# Side chains at a nanobody's interface with an OmpR/PhoB-type domain

The target is a bacterial OmpR/PhoB-type domain-containing protein.

Target sequence: MSSPVFDPMNQTILSDGQRVQLTPKAFALLEQLRASTGQLVTKDNLLNSVWPHVCVGDAVLKNTIREIRRALQDDPRQPRFIETVHRRGLSLGQ

Starting nanobody, numbered sequentially along the chain: QVQLVESGGGLVQPGGSLRLSCAASGSLSDFFAVGWYRQAPGEQRESVASMINGRYPLYADSVKGRFTISRDNAKNTVALQMNSLKPEDTAVYYCHAPRYTDKSADHYWGQGTQVTVSS

Predicted complex (target, then binder):
């Protein structure tokens, strides 16, 4: 099983032989998590990094994470890629 | 509007070192990342290194351990220290800064600086 290949120019991920399109914000969120692989990134840090200078709520973050999980076929109950640390933040496994 | 200007390219022998610098005008605070791509003749432009959120470096596998990206927030510059250079590193190196919105990704590029590794 190979690691996903990221294409910033098109905001696509090549995973398990399939190329998946992400929205620009979902791609940015995943890039931030990839850059901090194995480290917890707090909700506030993610919001400030991906949505600078705007007030967005937790619902926007949750919907963006849902988009990423769907694209990566990542089951939140058995995560291969994104682990949620309840009320603290998110991390990229692997 | 942000303008990116690279410097530090040149001709160097294999095993040598170069330090590239990217100076930015205007504000970089809204950019998700600032980093470097390279393009060899006849090849597609490829990512070399990127500094995410001013803090988190990412490197292409081919340059890990040889290249180091750093950022000087006070000067709005990003540098790439390239050590142990190989002929395969020969390319035009471009400074790159993406800005992501809800609907699009805007990519800002410098004009490029040539790096040639040859005996």
């Amino acid at each position: 099983m190979s690691s996903p290949v990221f294409d910033p120019m098109n905001q696509t991920i090549l995973s398990d032989g399939q190329r998946v399109q992400l929205t620009p914000k979902a791609f940015a969120l995943l890039e931030q998590l990839r850059a901090s692989t194995g480290q917890l990134v707090t909700k506030d840090n993610l919001l400030n990094s991906v949505w600078p200078h705007v007030c967005v709520g937790d619902a926007v973050l949750k919907n963006t994470i849902r988009e990423i999980r769907r694209a990566l076929q990542d089951d939140p109950r058995q995560p291969r890629f994104i682990e949620t640390v309840h009320r603290r933040g998110l991390s990229l496994g692997q | 509007q942000v303008q990116l200007v690279e410097s530090g390219g040149g001709l160097v022998q294999p095993g040598g070192s170069l330090r590239l610098s990217c100076a930015a005008s205007g504000s970089l605070s809204d950019f998700f990342a600032v980093g470097w791509y390279r393009q060899a003749p006849g090849e597609q432009r490829e990512s070399v290194a990127s500094m995410i959120n001013g803090r988190y470096p990412l490197y292409a596998d081919s340059v890990k351990g040889r290249f180091t990206i750093s950022r000087d927030n006070a000067k709005n510059t990003v540098a790439l220290q390239m050590n142990s250079l190989k002929p395969e590193d020969t390319a035009v190196y471009y400074c790159h800064a993406p800005r992501y919105t809800d609907k699009s990704a805007d990519h800002y590029w410098g004009q490029g600086t040539q790096v040639t590794v040859s005996s």

All structures and binding outcomes here are computed from models of the complex, not measured.

## CDR2 and the target helix

The binder's Tyr56 rests on target helix residues Gln32, Ala35 and Ser36. Does p.Tyr56Pro strengthen the binder's hold?

No, predicted binding gets weaker. Proline only grazes Ala35 and Ser36, probably because its small ring lacks tyrosine's reach. New contacts from the binder's Ile52 and Arg55 do not compensate, so the starting design remains the current lead.

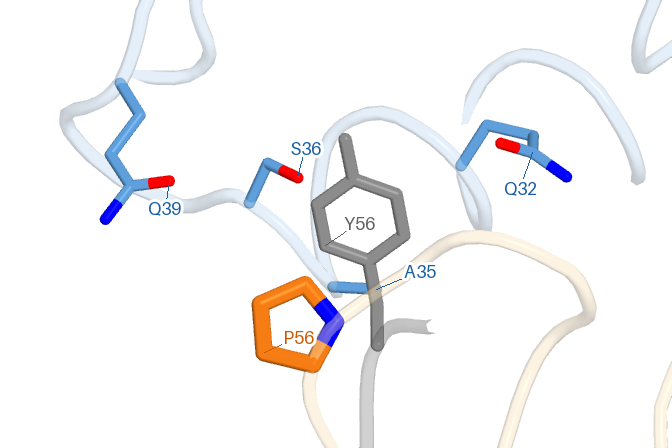
Here p.Tyr56Pro appears near target Gln32, Ala35 and Ser36, with the old side chain gray, the new one orange and target residues blue. The close-ups each come from a single predicted structure, whose polar contacts are dashed; the text follows the consensus of the predictions, so the two can differ.

The binder's Leu58 lies against target Arg34 and Ala35, and its Ser29 has no steady partner. Its Thr101 and Asp102 brush target Pro24 and Lys25, with Asp102 also near Trp51. In which direction does p.Ser29Tyr + p.Leu58Tyr + p.Thr101Ser + p.Asp102Glu push binding?

Upward, by prediction, and this mutant becomes the current lead. Glu102 now packs against target Lys25 and hydrogen-bonds to Trp51, plausibly thanks to its longer reach. Tyr29, Tyr58 and Ser101 behave much like their predecessors. The binder's Tyr100 gains a hydrogen bond to target Glu31, while its Tyr56 loses Ala35 and Ser36. No single substitution can claim the gain.

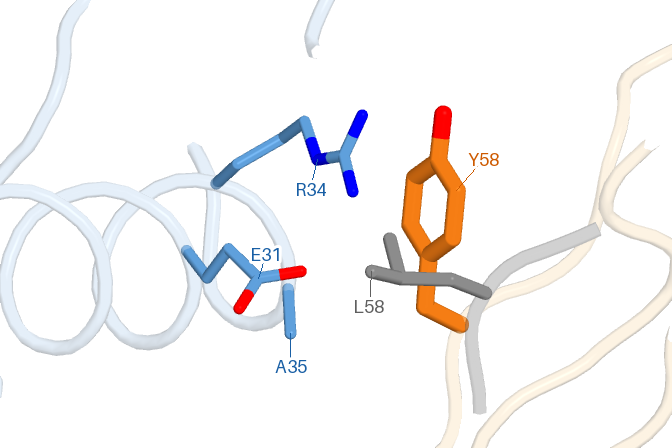
The p.Leu58Tyr site is shown with target Glu31, Arg34 and Ala35.

## The CDR loops across the helical face

The binder's Tyr100 packs against target Gln11, Pro24, Phe27 and Ala28, and hydrogen-bonds to Glu31 and, through a backbone contact, Lys25. Its Tyr56 touches target Gln32, its Ala105 skims Gln11 and Pro24, and its Tyr29 has no steady contact. Is p.Tyr29Ala + p.Tyr56Leu + p.Tyr100Met + p.Ala105Arg a gain-of-affinity change?

No, it sharply reduces predicted affinity, and the model cannot place the binder reliably. Methionine lacks Tyr100's ring and hydroxyl, a plausible cause, though the other substitutions may contribute.

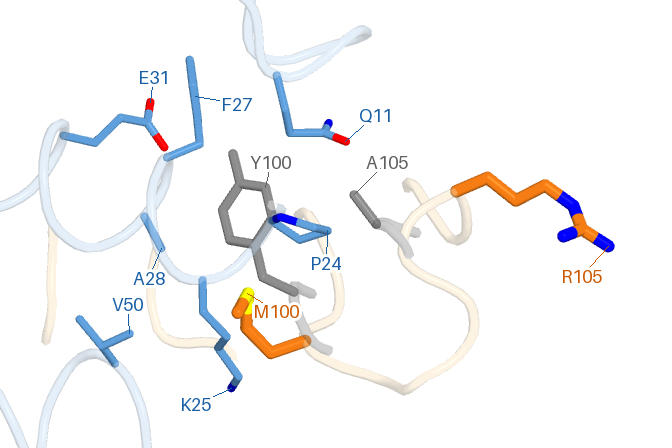
Overlaid on the earlier pose, p.Tyr100Met + p.Ala105Arg appears with target Gln11, Pro24, Phe27 and Glu31.

The binder's Phe32 covers target Ala28 and Glu31, beside the patch held by Tyr100. Its Ile52 meets target Glu31, Gln32 and Ala35, and its Tyr58 meets Arg34 and Ala35. Suppose p.Phe32Asp + p.Ile52Leu + p.Tyr58Leu + p.Tyr100Trp were present. Would the binder be poorer?

Yes, far poorer in the model, with no dependable pose. Aspartate would bring negative charge close to target Glu31, and tryptophan may be too large for the tyrosine's site. Neither explanation is tested alone.

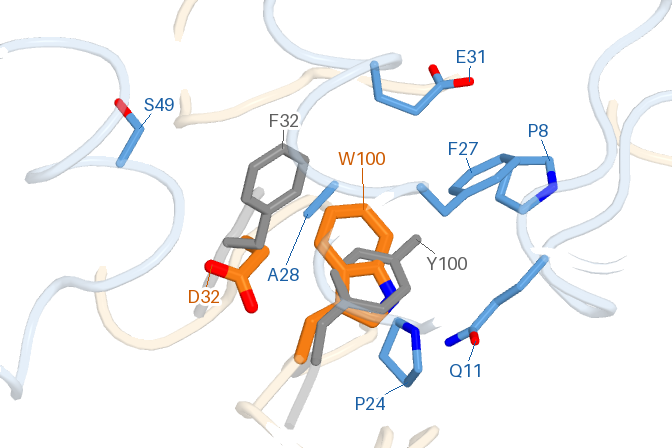
The view shows p.Tyr100Trp + p.Phe32Asp with target Pro24, Phe27, Ala28 and Glu31.

In CDR2, Ile52 sits on target Glu31, Gln32 and Ala35, Asn53 contacts target Ser49, and Pro57 just reaches Ala35. After p.Ile52Lys + p.Asn53Lys + p.Pro57Arg, does the binder bind more or less avidly?

Much less avidly, the prediction suggests, and its position becomes uncertain. Three long, positively charged side chains may repel one another and fit poorly against this largely uncharged surface, despite target Glu31 nearby.

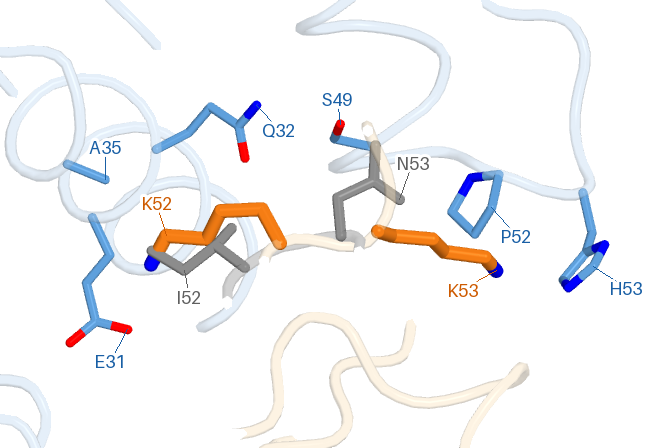
The p.Ile52Lys + p.Asn53Lys sites appear with target Glu31, Gln32, Ala35 and Ser49.

The binder's Asp30 has no steady partner, its Phe32 lies on target Ala28 and Glu31, and its Lys103 grazes target Pro24. Does p.Asp30Tyr + p.Phe32Tyr + p.Lys103Arg strengthen binding?

No, predicted binding gets much weaker, and no reliable complex emerges. An added hydroxyl at position 32 or a ring at position 30 could crowd the interface, but their effects cannot be separated.

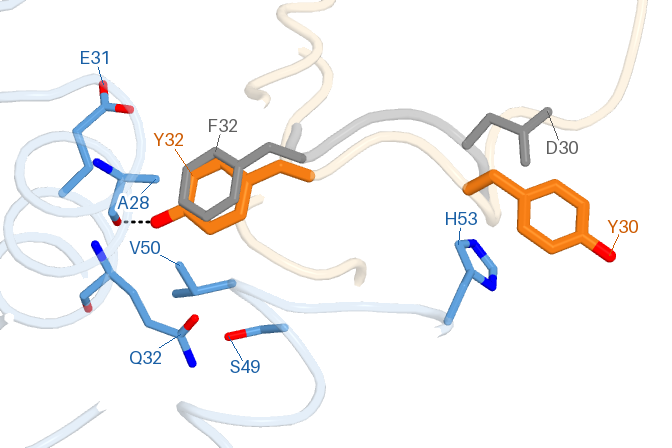
Here p.Phe32Tyr + p.Asp30Tyr is drawn with target Ala28, Glu31, Ser49 and His53.

## CDR3 around target Pro24

The binder's Ala105 makes only glancing contact with target Gln11 and Pro24. Does p.Ala105Phe strengthen its hold?

No, the predicted hold weakens greatly, leaving no trustworthy pose. This substitution alone is responsible. A phenyl ring may crowd the target or distort CDR3, so a light contact need not mean spare room.

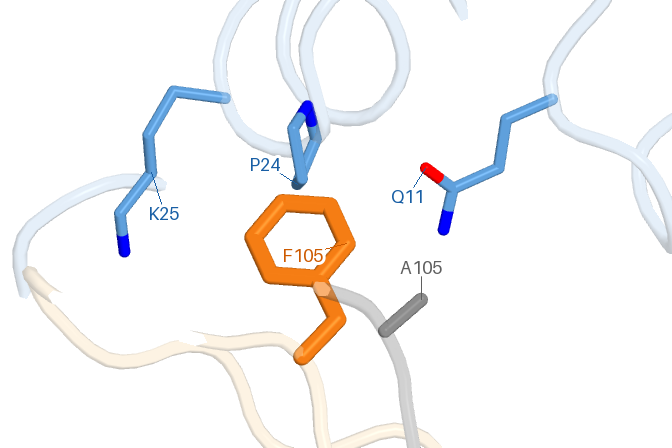
The p.Ala105Phe site is shown with target Gln11, Pro24 and Lys25.

The binder's Lys103 brushes target Pro24. In which direction does p.Lys103Ser push binding?

Nowhere; predicted binding stays about level, and the current lead keeps lysine. Serine makes the same faint contact, suggesting that lysine's length and charge contribute little.

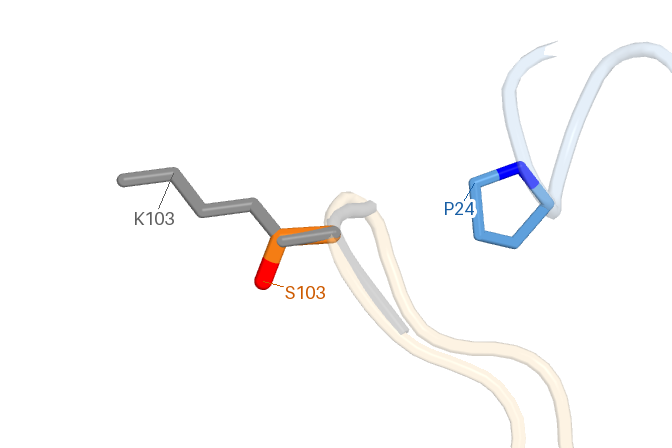
The view shows p.Lys103Ser beside target Pro24.

The binder's Tyr100 spans the patch around target Phe27, and its Ser101 skims Pro24 and Lys25. Its His107 packs against target Pro8 and Met9 and hydrogen-bonds to the Pro8 backbone. Is p.Tyr100Met + p.Ser101Glu + p.His107Phe a gain-of-affinity change?

No, computed affinity drops steeply, and the binder has no settled placement. The side-chain hydrogen bonds of both Tyr100 and His107 are impossible with these replacements, which may explain the loss.

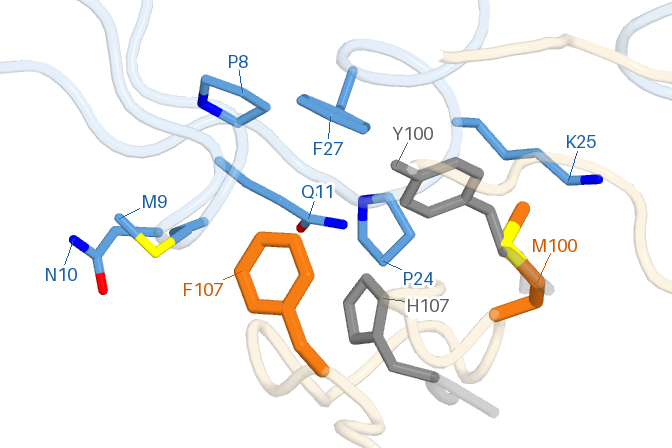
Here p.Tyr100Met + p.His107Phe appears with target Pro8, Met9, Pro24 and Phe27.

The binder's His96 rests on target Met9, while its Phe32 and Tyr100 both touch target Ala28 and Glu31. Suppose p.Phe32Ile + p.His96Ile + p.Tyr100Val were present. Would the binder be poorer?

Yes, much poorer by prediction, with no convincing pose. Three flat rings become branched aliphatic groups. Hydrophobicity alone apparently cannot replace their shape and polar atoms, though the contribution of each is unknown.

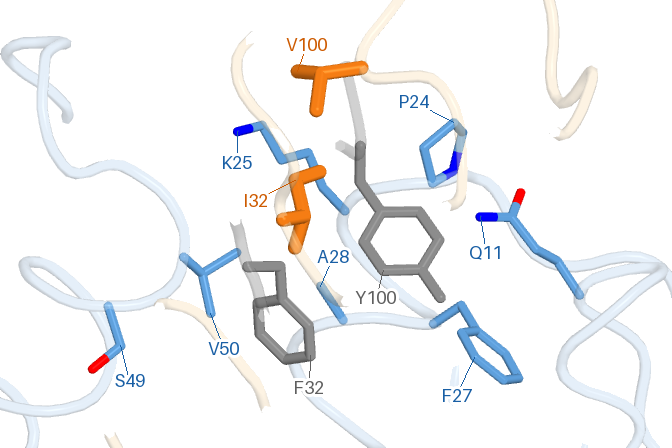
The p.Tyr100Val + p.Phe32Ile sites appear with target Pro24, Phe27, Ala28 and Ser49.

The binder's Pro57 grazes target Ala35, and its Ser104 grazes target Pro24, which Tyr100 packs against. After p.Pro57Asn + p.Tyr100Gln + p.Ser104Arg, does it bind more or less avidly?

Far less avidly, the model indicates, and the arrangement is uncertain. Glutamine can form hydrogen bonds but offers no ring to lay against target Pro24 and Phe27. The other substitutions may also disturb their loops.

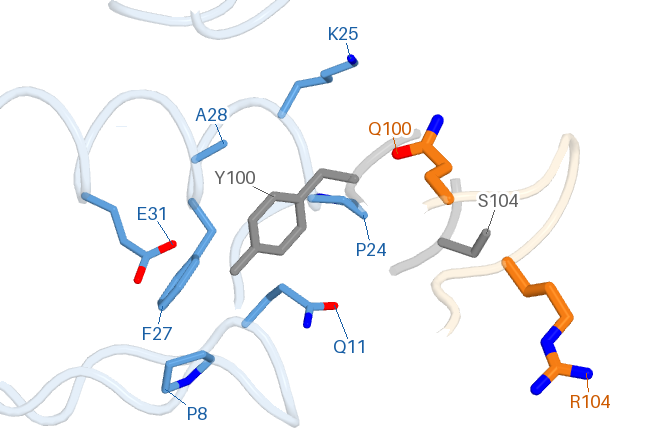
Overlaid on the earlier pose, p.Tyr100Gln + p.Ser104Arg appears with target Pro24, Phe27 and Glu31.

The binder's His96 contacts target Met9, its Tyr100 bridges Gln11 and the helix, and its Lys103 brushes Pro24. Does p.His96Met + p.Tyr100Leu + p.Lys103Ser strengthen binding?

No, modelled binding is much weaker, without a reliable pose. Since p.Lys103Ser alone is roughly neutral, suspicion falls on losing the ring at position 96, position 100 or both.

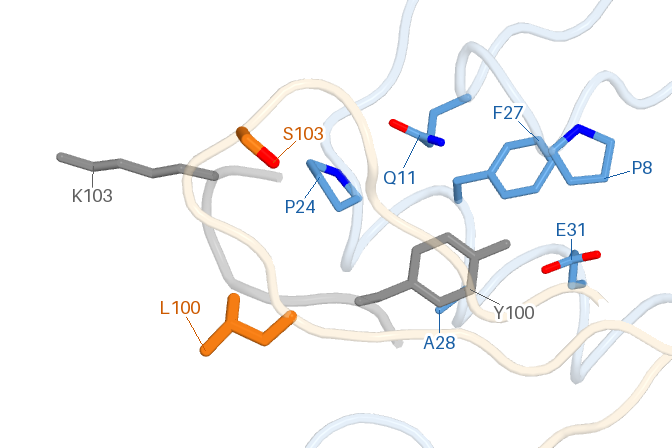
Overlaid on the earlier pose, p.Tyr100Leu + p.Lys103Ser appears with target Gln11, Pro24, Phe27 and Ala28.

## The loops around target residues 45 to 53

The binder's Asp30, in CDR1, has no steady target contact. Does p.Asp30Gly strengthen its hold?

Yes, it strengthens predicted binding, and this mutant becomes the current lead. Gly30 only brushes target Pro52 and His53, but the binder's Tyr29 now packs against His53. Its Asn53 and Tyr56 gain hydrogen bonds to target Ser49 and Asn45, respectively, while its Ile52 loses Glu31. Removing the side chain, or freeing the backbone, probably lets neighbouring residues settle closer.

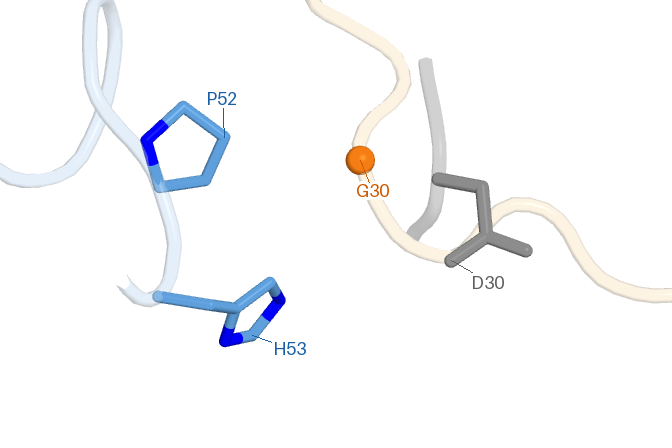
The p.Asp30Gly site is shown with target Pro52 and His53.

The binder's Tyr56 now packs against target Gln32 and Asn45, hydrogen-bonding to the latter. Its Ala33 has no steady partner, and its Lys103 skims target Pro24. In which direction does p.Ala33Ser + p.Tyr56Thr + p.Lys103Ser push binding?

Nowhere much; predicted binding holds steady, and the current lead stays. Thr56 hydrogen-bonds to target Gln32 and packs against Ala35, perhaps offsetting the lost tyrosine contacts. Neither serine adds a contact.

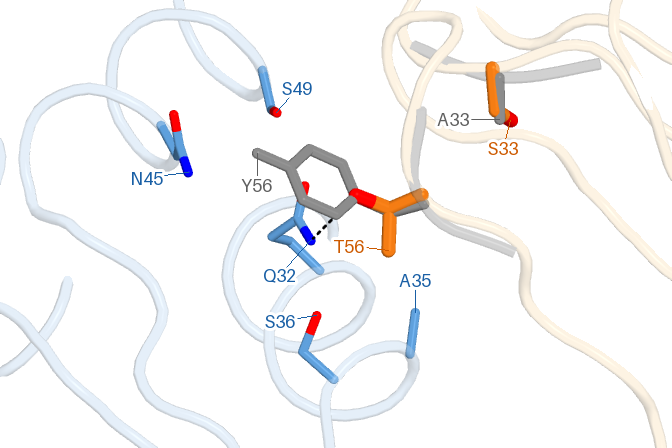
Here p.Tyr56Thr + p.Ala33Ser appears with target Gln32, Ala35 and Asn45.

The current lead still has Tyr56 against target Gln32 and Asn45. Is p.Tyr56Asn a gain-of-affinity substitution?

No, it greatly reduces predicted affinity. Asn56 finds no steady partner, and contact with target Gln11 passes from the binder's Tyr100 to its Ala105. Position 56 seems to need a side chain that stays against the target, as tyrosine and threonine do and proline scarcely does.

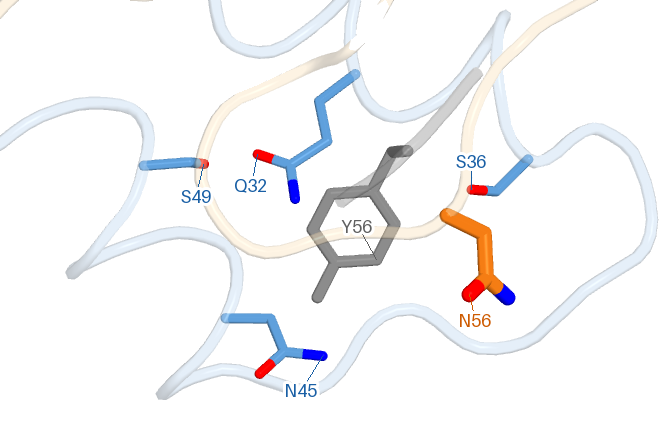
The view shows p.Tyr56Asn with target Gln32, Ser36, Asn45 and Ser49.

The binder's Glu102 packs against target Lys25 and hydrogen-bonds to Trp51. Beside it, Ser101 skims target Pro24 and Lys25, and Tyr100 covers the Phe27 patch. Suppose p.Tyr100Arg + p.Ser101Glu + p.Glu102Arg were present. Would the binder be poorer?

Yes, far poorer in the prediction, with no secure placement. Arg102 would put positive charge beside target Lys25, and the ring at position 100 is gone. Either could be costly.

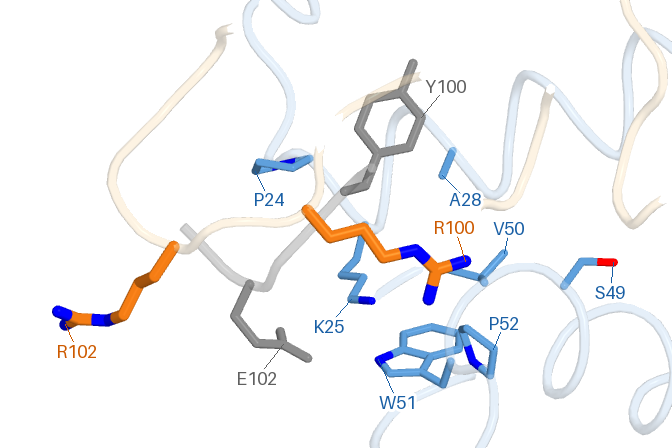
Overlaid on the earlier pose, p.Tyr100Arg + p.Glu102Arg appears with target Pro24, Lys25 and Trp51.

The binder's Ala33 has no steady contact, its Tyr56 engages target Gln32 and Asn45, and its Ser101 brushes target Pro24 and Lys25. After p.Ala33Ser + p.Tyr56Thr + p.Ser101His, does it bind more or less avidly?

More avidly, the prediction suggests, making this mutant the current lead. Thr56 packs against target Ala35, Ser33 has no partner, and His101 touches as lightly as serine did. The earlier, neutral combination had p.Lys103Ser instead of p.Ser101His, which hints that histidine helps, but the contacts do not explain the gain.

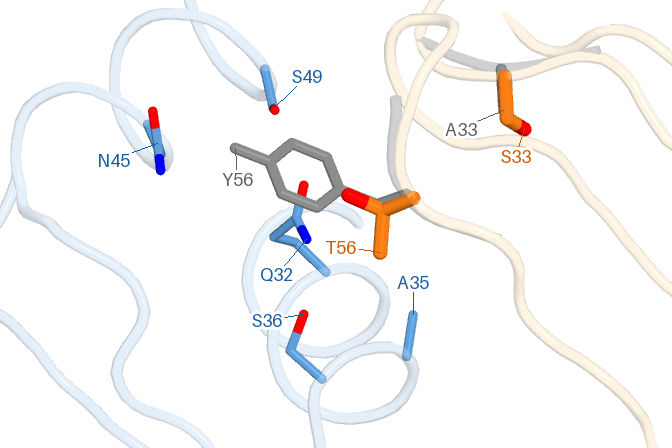
The p.Tyr56Thr + p.Ala33Ser sites are drawn with target Gln32, Ala35 and Asn45.

The binder's Asn53 contacts target Ser49. Its Tyr58 lies on target Arg34 and Ala35 and hydrogen-bonds to Arg34, while its Tyr100 packs around Phe27 and bonds to Glu31. Does p.Asn53Pro + p.Tyr58Val + p.Tyr100Glu strengthen binding?

No, predicted binding gets much weaker, and the pose is unresolved. Glu100 could repel target Glu31, valine lacks Tyr58's hydroxyl, and proline may bend CDR2. The current lead stands.

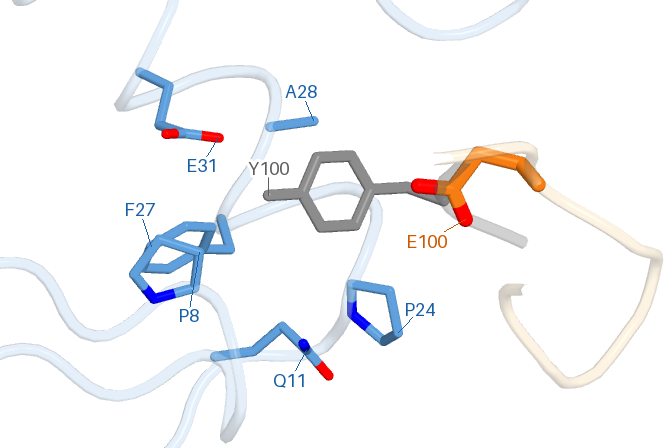
Overlaid on the earlier pose, p.Tyr100Glu appears with target Pro24, Phe27, Ala28 and Glu31.

## The whole interface

The best design carries p.Ser29Tyr + p.Asp30Gly + p.Ala33Ser + p.Tyr56Thr + p.Leu58Tyr + p.Thr101His + p.Asp102Glu. It is predicted to bind far better than the starting nanobody, with a confidently modelled interface.

Final sequence: QVQLVESGGGLVQPGGSLRLSCAASGSLYGFFSVGWYRQAPGEQRESVASMINGRTPYYADSVKGRFTISRDNAKNTVALQMNSLKPEDTAVYYCHAPRYHEKSADHYWGQGTQVTVSS

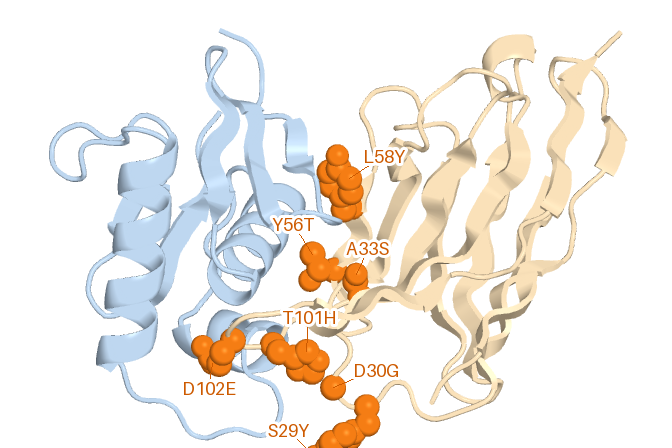
The final complex shows the target in pale blue and the binder in pale orange, with side chains that differ from the start as orange spheres.

The predictions favor aromatic side chains against the target helix: binder Tyr100 over Pro24, Phe27 and Ala28 with a hydrogen bond to Glu31, and binder Phe32 against Ala28, Glu31, Gln32 and Ser49. Every mutant replacing either fares much worse, although each also carries other substitutions. Target Met9 is cradled by the binder's His96, His107 and Trp109.

Around this core, the favored design pairs binder Glu102 with target Lys25 and Trp51, Tyr58 with Arg34, Arg55 with Asn45, Ile52 with Gln32, and Asn53 with Ser49. Glycine at binder position 30 appears to let Tyr29 reach target His53. Position 56 accepts tyrosine or, in the combinations tried, threonine, while position 103 tolerates serine.

The predictions disfavor proline or asparagine at binder position 56 and a bulky ring at 105. Less certainly, they argue against clustering positive charge in CDR2 or placing like charges beside target Glu31 and Lys25.